The target is subunit B of formylmethanofuran dehydrogenase from Cyanobacteriota, possibly just one domain of it.

Target sequence: MSYSLTQTQSEILQECLEMAQDLALHPDAERRFLDLEETLPDDPPTVEVLETLWREVLAARRSALYWQQVSDVERSLTEKLADNHFQLQQNYLRLMQEQ

Starting nanobody, numbered sequentially along the chain: QVQLVESGGGLVQAGGSLRLSCAVSGRKHRREEYGWFRQAPGKEREFVAGIDTSSGSTYVADSAKGRFTISRDNAKNSVYLQMDSLKPEDTALYYCAAFVKFYDYPIPVAENWHYWGQGTQVTVSS

Here is the predicted structure of the unmutated complex.
């Protein structure tokens, strides 16, 4: 009886984890995960643990990517406000000089 | 693998009824959803109805609401589509499909369902 993953199983697992980092690839990651499960014993308690953990991996990746998008929007808005403030400051200084 | 075999298609007059069956076999997963899709010639495959096996919740597309009912018989490992008040526009190849639901998300587009049957033809004459 094997006590470790085969090379093929390890490669499939790595592909799953890599694809999970890209939200657009989550459907592909799900299919690949099912491919990995087909190489494992059909044992209900094991399947429950694996699918529960995989669910949490996908959920965590989706949450992280969402907050990254929110952070990017906030940075863009902050940069625009800083640019607007700089322009107003320059206009004020110009006006002060023309008195 | 999850395996799906449809039956029950055929020719029926407008206003008639038909019951499609989908025999499910193969590996069991923690959470599965089953559904029916259909494809008329020259059209994209469209969702008709679905059932979530863990919650028992059912969903029916607007075009079939009030006319079609999806159900499941755990003892027979089967999913059914009861089609009533059939119209000529219901003519299509009907597919049973399944996906393993890892988390709560909207019903996936057809391309993202994991397992498919071969289809059963439904023809509604006017």
């Amino acid at each position: 009886m094997s006590y470790s993953l085969t090379q093929t199983q390890s490669e499939i697992l790595q592909e799953c984890l890599e694809m999970a980092q890209d939200l657009a690839l989550h459907p592909d990651a799900e299919r690949r995960f099912l491919d990995l499960e087909e190489t494992l014993p059909d044992d209900p308690p094991t399947v429950e643990v694996l699918e529960t953990l995989w669910r949490e991996v996908l959920a965590a990746r989706r949450s992280a990517l969402y907050w990254q998008q929110v952070s990017d929007v906030e940075r863009s808005l902050t940069e625009k406000l800083a640019d607007n403030h700089f322009q107003l400051q320059q206009n004020y200084l110009r006006l002060m000089q023309e008195q | 693998q999850v395996q799906l075999v449809e039956s029950g298609g055929g020719l029926v007059q407008a206003g008639g009824s038909l019951r499609l069956s989908c025999a499910v076999s193969g590996r069991k997963h923690r959470r599965e959803e089953y559904g029916w899709f259909r494809q008329a010639p020259g059209k994209e495959r469209e969702f008709v109805a679905g059932i979530d096996t863990s919650s028992g919740s059912t969903y029916v597309a607007d075009s079939a609401k009030g006319r079609f009912t999806i159900s499941r018989d755990n003892a027979k490992n089967s999913v059914y589509l009861q089609m009533d008040s059939l119209k000529p526009e219901d003519t299509a190849l009907y597919y049973c499909a399944a996906f393993v639901k890892f988390y709560d998300y909207p019903i996936p587009v057809a391309e993202n369902w994991h397992y498919w049957g071969q289809g059963t033809q439904v023809t509604v004459s006017s």

All structures and binding effects here come from computer prediction, and none was measured.

## Phenylalanine at 114

What happens with H114F, in the nanobody's CDR3 loop, where histidine rests against the target's R31 and L34? The mutant is predicted to bind far more weakly, and no reliable complex emerges. Phenylalanine keeps a flat ring but has no nitrogens for hydrogen bonding, so this partly charged patch may need histidine's polarity or smaller size.

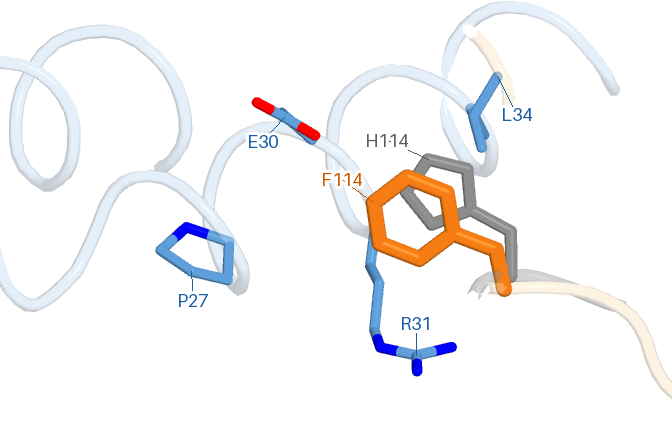
H114F laid onto the earlier pose near the target's E30, R31 and L34, with the old side chain gray, the new one orange and target residues blue. Throughout, dashed lines are the polar contacts of just the one model drawn; the text follows the consensus of the predictions, so the two can differ.

## Glycine at 103

Y103 in CDR3 lies against the target's L58 and R62 and hydrogen bonds to that arginine, so how does Y103G fare? It brings a large predicted loss, with no trustworthy pose. Glycine has no side chain to cover the leucine, and it may also loosen the loop.

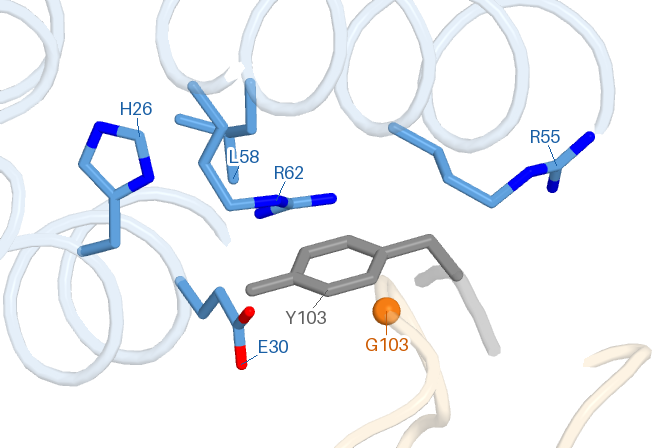
Y103G beside the target's L58 and R62.

## Asparagine at 29

In CDR1, H29 hydrogen bonds to the target's E37 and E51 and leans on the latter. What does H29N do? Predicted binding is much weaker, and the nanobody's placement becomes uncertain. Asparagine can donate hydrogen bonds too, but it probably lacks the reach and flat surface of the ring.

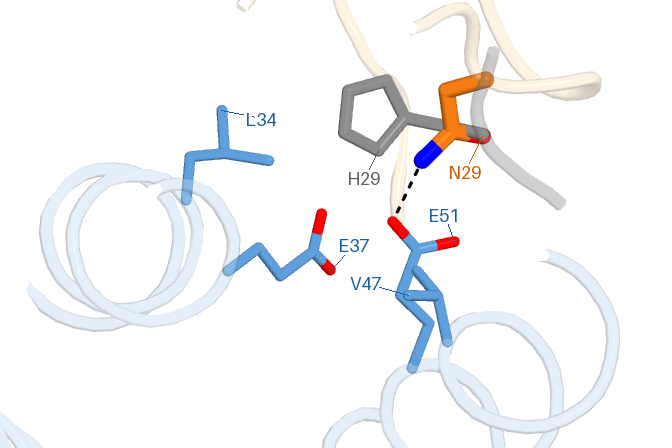
H29N with the target's E37 and E51.

## Aspartate at 102

F102 in CDR3 nestles among the target's E30, F33, L34, E51 and W54. What follows from F102D? The predicted loss is severe, leaving no credible binding mode. A small, charged side chain is likely a poor match for a hydrophobic patch bordered by glutamates of the same charge.

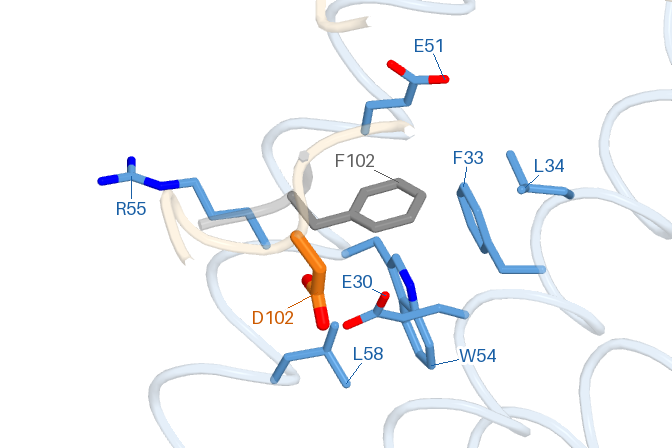
F102D overlaid on the earlier pose, among the target's E30, F33, L34, E51 and W54.

## Phenylalanine at 29

How does H29F affect the CDR1 position that hydrogen bonds to the target's E37 and E51? This mutant is predicted to bind far more weakly and cannot be placed with confidence. Phenylalanine offers the glutamates no hydrogen bond donor, which suggests that a ring alone is not enough.

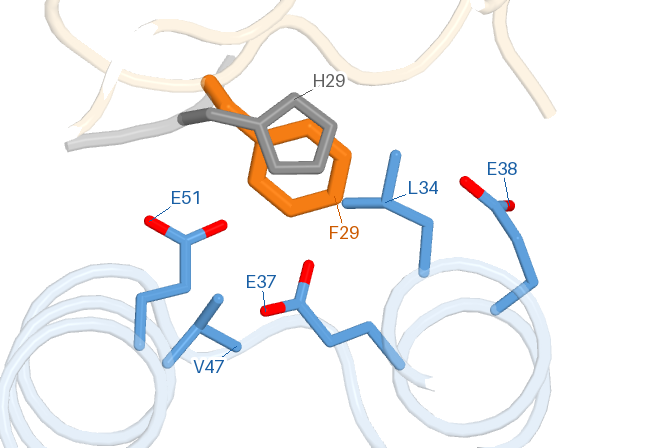
H29F near the target's L34, E37 and E51.

## Proline at 30

The nanobody's R30, in CDR1, touches the target's E51, bonds to it through the backbone and hydrogen bonds to T52, while lying near the like-charged R55. What comes of R30P?

The mutant is predicted to bind more tightly and becomes the working design. Proline settles against the target's E48, giving up arginine's contacts, and the nanobody's H29 loses its bond to E37. Relief from repulsion with R55 may outweigh those losses, and proline may also steady the loop.

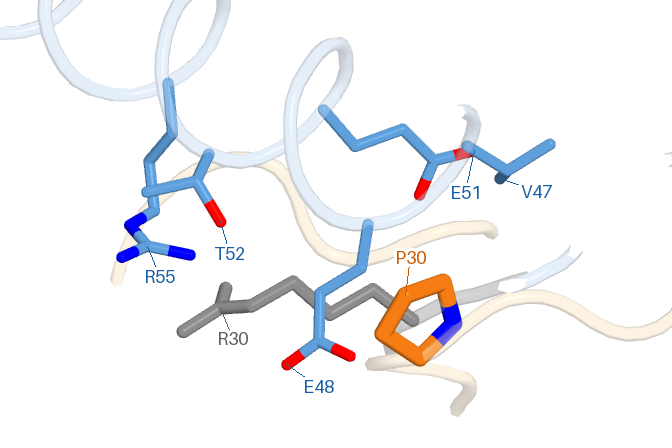
R30P with the target's E48, E51, T52 and R55.

## Valine at 28

K28 in CDR1 only grazes the target's V47, so what is the effect of K28V? A large loss is predicted, with no dependable pose. The contacts do not explain it. Perhaps branched valine changes the loop's shape, or lysine's charge helps at a distance against this acidic target.

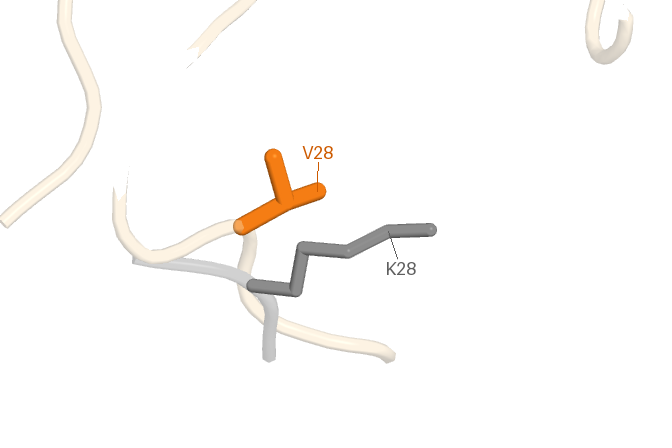
K28V, with no target residue near enough to be drawn.

## Glycine at 27

The nanobody's R27, in CDR1, forms a salt bridge with the target's E38, lies against E38 and D42, and hydrogen bonds to the backbone of E37 and L40. How does R27G turn out? Binding is predicted to be far weaker, and no convincing complex forms. Glycine can supply none of these side-chain interactions, so the loop probably loses an anchor at the end of the target's helix.

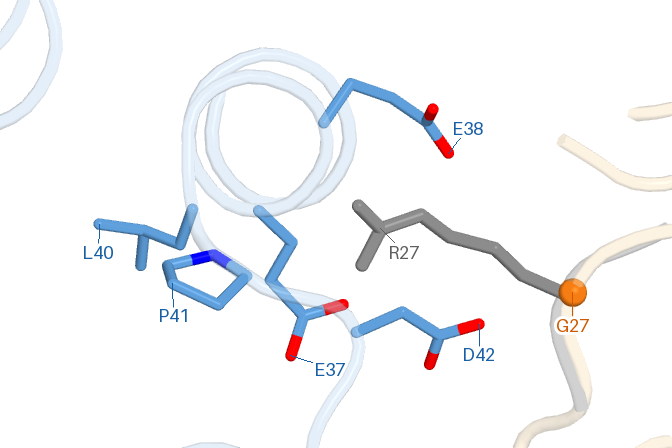
R27G set on the earlier pose, beside the target's E37, E38, L40 and D42.

## Isoleucine at 103

In the working design, the nanobody's Y103 simply rests on the target's R62. What does Y103I change? It gives a predicted gain and is carried forward alongside R30P.

Isoleucine contacts the target's H26, E30, L58 and R62. Elsewhere, the nanobody's H114 trades a hydrogen bond to E30 for packing against it, and its N112 leaves the target's P27. Given the glycine result, this site seems to want nonpolar bulk, and a compact, branched side chain may fit between the helices better than tyrosine.

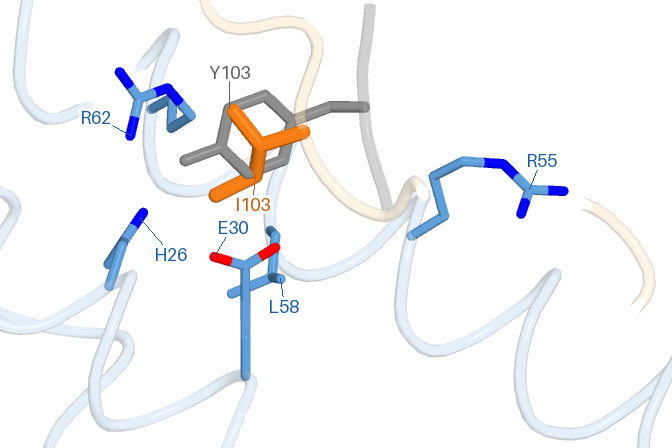
Y103I among the target's H26, E30, L58 and R62.

## Aspartate at 30

With the nanobody's P30 sitting against the target's E48, what does P30D do? Predicted binding is about the same, so the working design keeps proline.

Aspartate touches the target's E48 and E51, makes a backbone hydrogen bond to E51 and forms a salt bridge with R55. The nanobody's K101 also gains a backbone bond to R55. However, the new negative charge lies close to E48, which may cancel these benefits. Proline and aspartate both remove the positive charge beside R55, and that may matter more than rigidity.

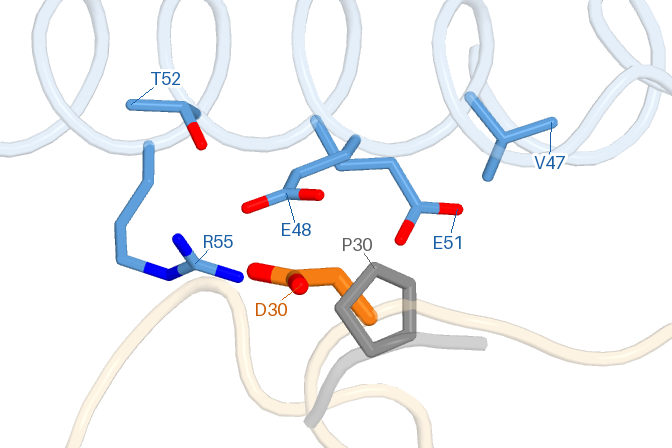
P30D with the target's E48, E51 and R55.

## Alanine at 102

What about F102A, at the CDR3 ring surrounded by the target's E30, F33, L34, E51 and W54? The mutant is predicted to bind much more weakly, without a well-defined pose. Alanine adds no charge, so the lost bulk alone seems enough to undo this contact.

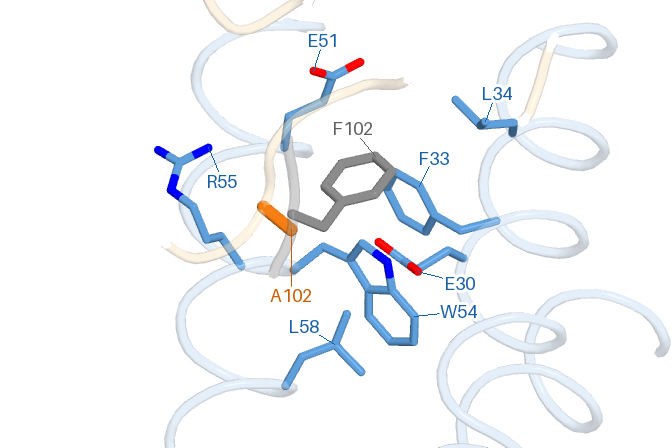
F102A superimposed on the earlier pose, near the target's F33, L34 and W54.

## Isoleucine at 115

Y115, at the end of CDR3, lies on the target's L34. How does Y115I compare? The result is a large predicted loss and an unresolved binding mode. Isoleucine is a reasonable partner for leucine in principle, but here tyrosine's longer, flatter side chain may be needed to reach it or to support the loop.

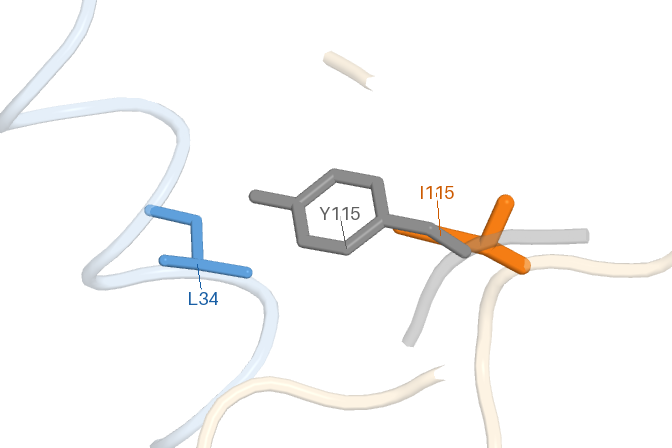
Y115I next to the target's L34.

## Aspartate at 111

E111 in CDR3 hydrogen bonds through its backbone to the target's R31, so what does E111D bring? There is essentially no predicted change, and the working design retains glutamate. Aspartate makes the same bond. With the charge preserved and the backbone providing the contact, side-chain length probably matters little.

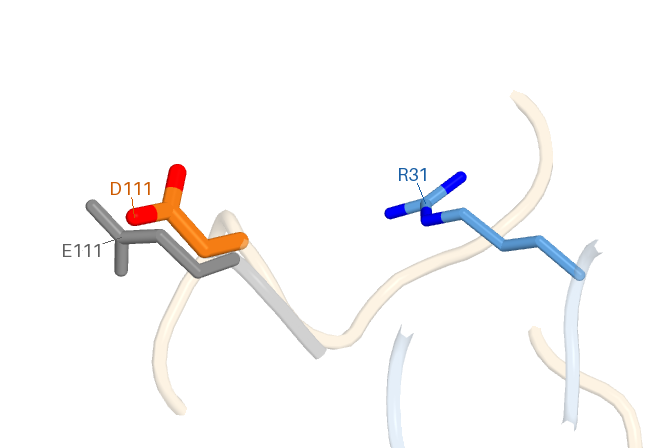
E111D beside the target's R31.

## Threonine at 102

How does F102T play out where the nanobody's ring meets the target's E30, F33, L34, E51 and W54? Predicted binding falls steeply, and the model finds no reliable arrangement. Threonine is small and partly polar, and is unlikely to span the surface that phenylalanine covers.

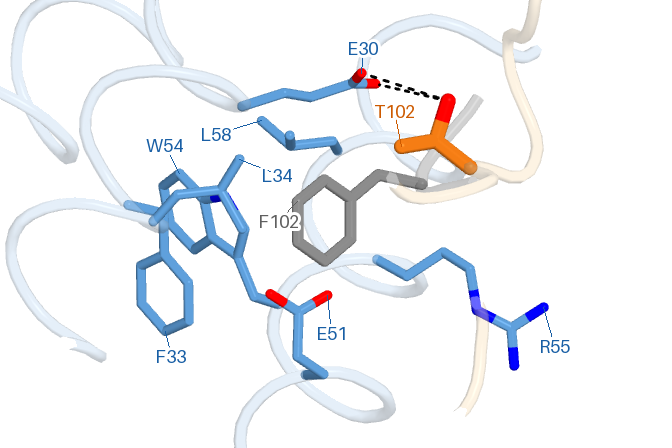
F102T among the target's F33, L34 and W54.

## Histidine at 27

The nanobody's R27 pairs with the target's E38, touches D42 and bonds to the backbone of E37 and L40. Where does R27H lead? The mutant is predicted to bind more weakly. Histidine hydrogen bonds to the target's D42, but the salt bridge and backbone bonds disappear. Being shorter and mostly uncharged, it seems to do only part of arginine's job.

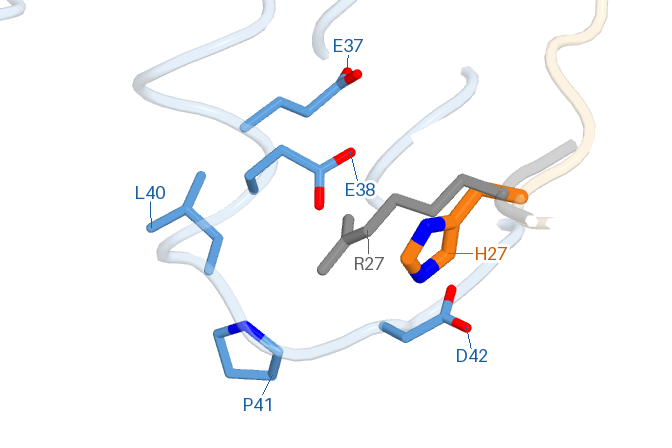
R27H with the target's E37, E38, L40 and D42.

## Lysine at 29

The nanobody's H29 now touches and hydrogen bonds to the target's E51. What is the effect of H29K? A large loss is predicted.

Lysine leaves E51 and forms salt bridges with the target's E37 and E38. The nanobody's R27 also gains a bond to the backbone of E38, and its P30 now touches E51. These contacts look favorable and do not account for the result. Together with asparagine and phenylalanine, lysine suggests that histidine's particular combination of ring shape and hydrogen bonding counts.

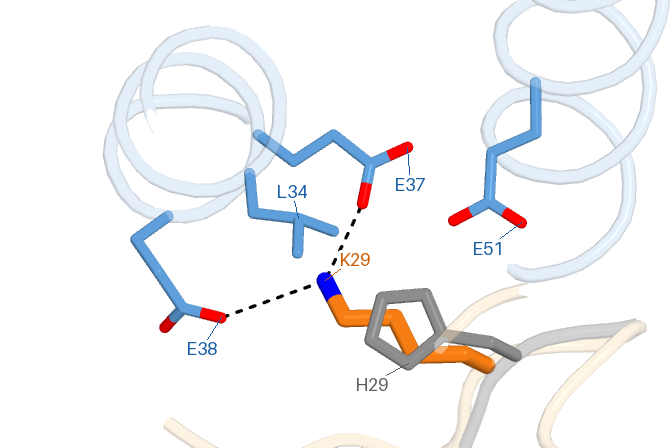
H29K near the target's E37, E38 and E51.

## Histidine at 100

V100 in CDR3 sits against the target's L34, so how does V100H do? It is predicted to bind far more weakly, and its position on the target is left in doubt. A larger, polar ring probably crowds a spot suited to a small hydrophobic side chain.

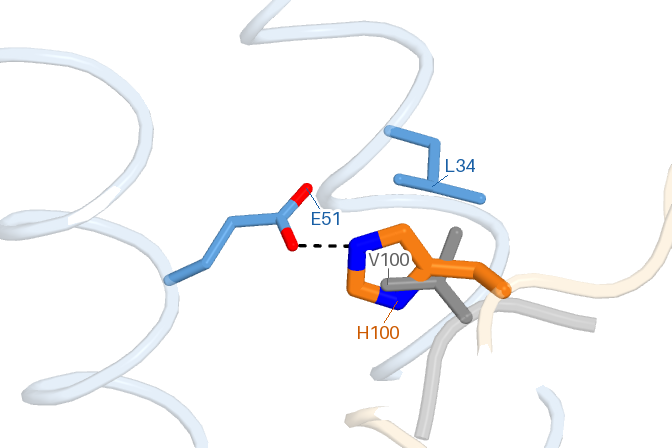
V100H with the target's L34 and E51.

## Methionine at 114

In the working design, the nanobody's H114 contacts the target's E30, R31 and L34. What happens with H114M? The predicted loss is large.

Methionine still touches the target's R31 and L34 but no longer E30. The nanobody's Y115 also comes off L34, although its P30 gains contact with E51. As with phenylalanine, a nonpolar side chain seems unable to stand in for histidine beside these charged residues.

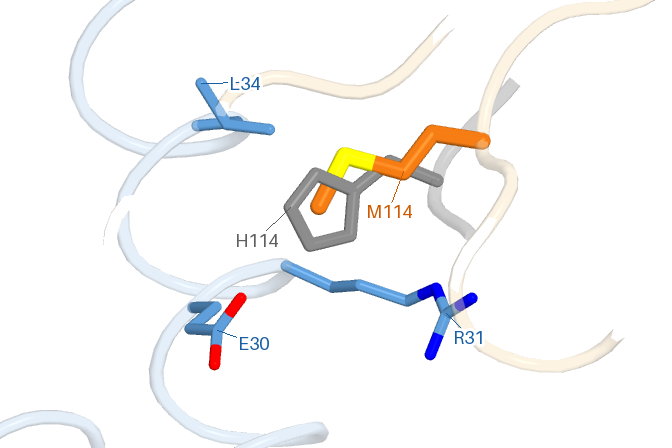
H114M beside the target's E30, R31 and L34.

## Valine at 102

What does F102V do at the CDR3 position enclosed by the target's E30, F33, L34, E51 and W54? Much weaker binding is predicted, with no believable pose. Valine is hydrophobic but short. Like the other replacements here, it suggests that the site needs a large side chain, possibly an aromatic one.

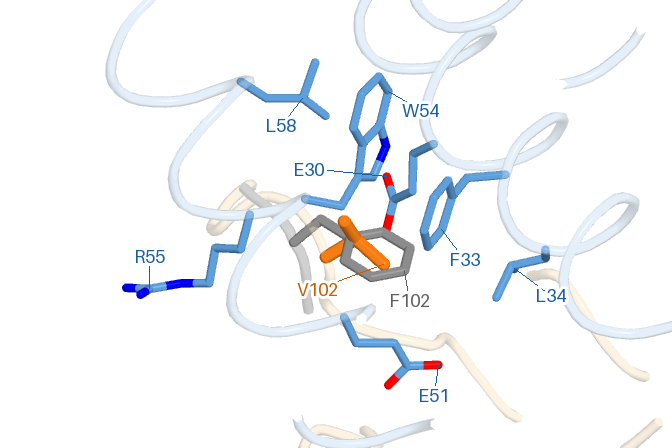
F102V among the target's F33, L34 and W54.

## What the predictions favor

The best design carries R30P and Y103I. It is predicted to bind far more tightly than the starting nanobody, and its modelled interface is moderately confident.

Final sequence: QVQLVESGGGLVQAGGSLRLSCAVSGRKHPREEYGWFRQAPGKEREFVAGIDTSSGSTYVADSAKGRFTISRDNAKNSVYLQMDSLKPEDTALYYCAAFVKFIDYPIPVAENWHYWGQGTQVTVSS

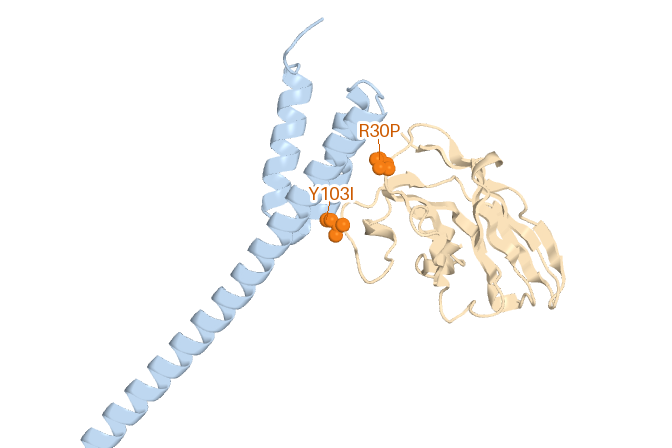
The final complex, with the target pale blue, the nanobody pale orange and the side chains changed by R30P and Y103I as orange spheres.

In CDR3, the predictions favor phenylalanine at 102, covering the target's F33, L34 and W54, and isoleucine at 103, reaching L58 and R62. Around the target's L34, they favor a small hydrophobic valine at 100, a polar histidine at 114 and tyrosine at 115. The nanobody's backbone at 111 and 113 bonds to the target's R31, and either acidic residue serves at 111.

In CDR1, they favor arginine at 27 for the acidic stretch around the target's E38, histidine at 29 against E51, and lysine at 28 despite its slight contact. Position 30, near the target's R55, does about equally well with proline or aspartate.

The changes to avoid are smaller side chains at 27 or 102, glycine at 103, nonpolar ones at 114 and, probably, a positive charge at 30. Added salt bridges are no guarantee of tighter predicted binding, as the replacements at 29 and 30 show.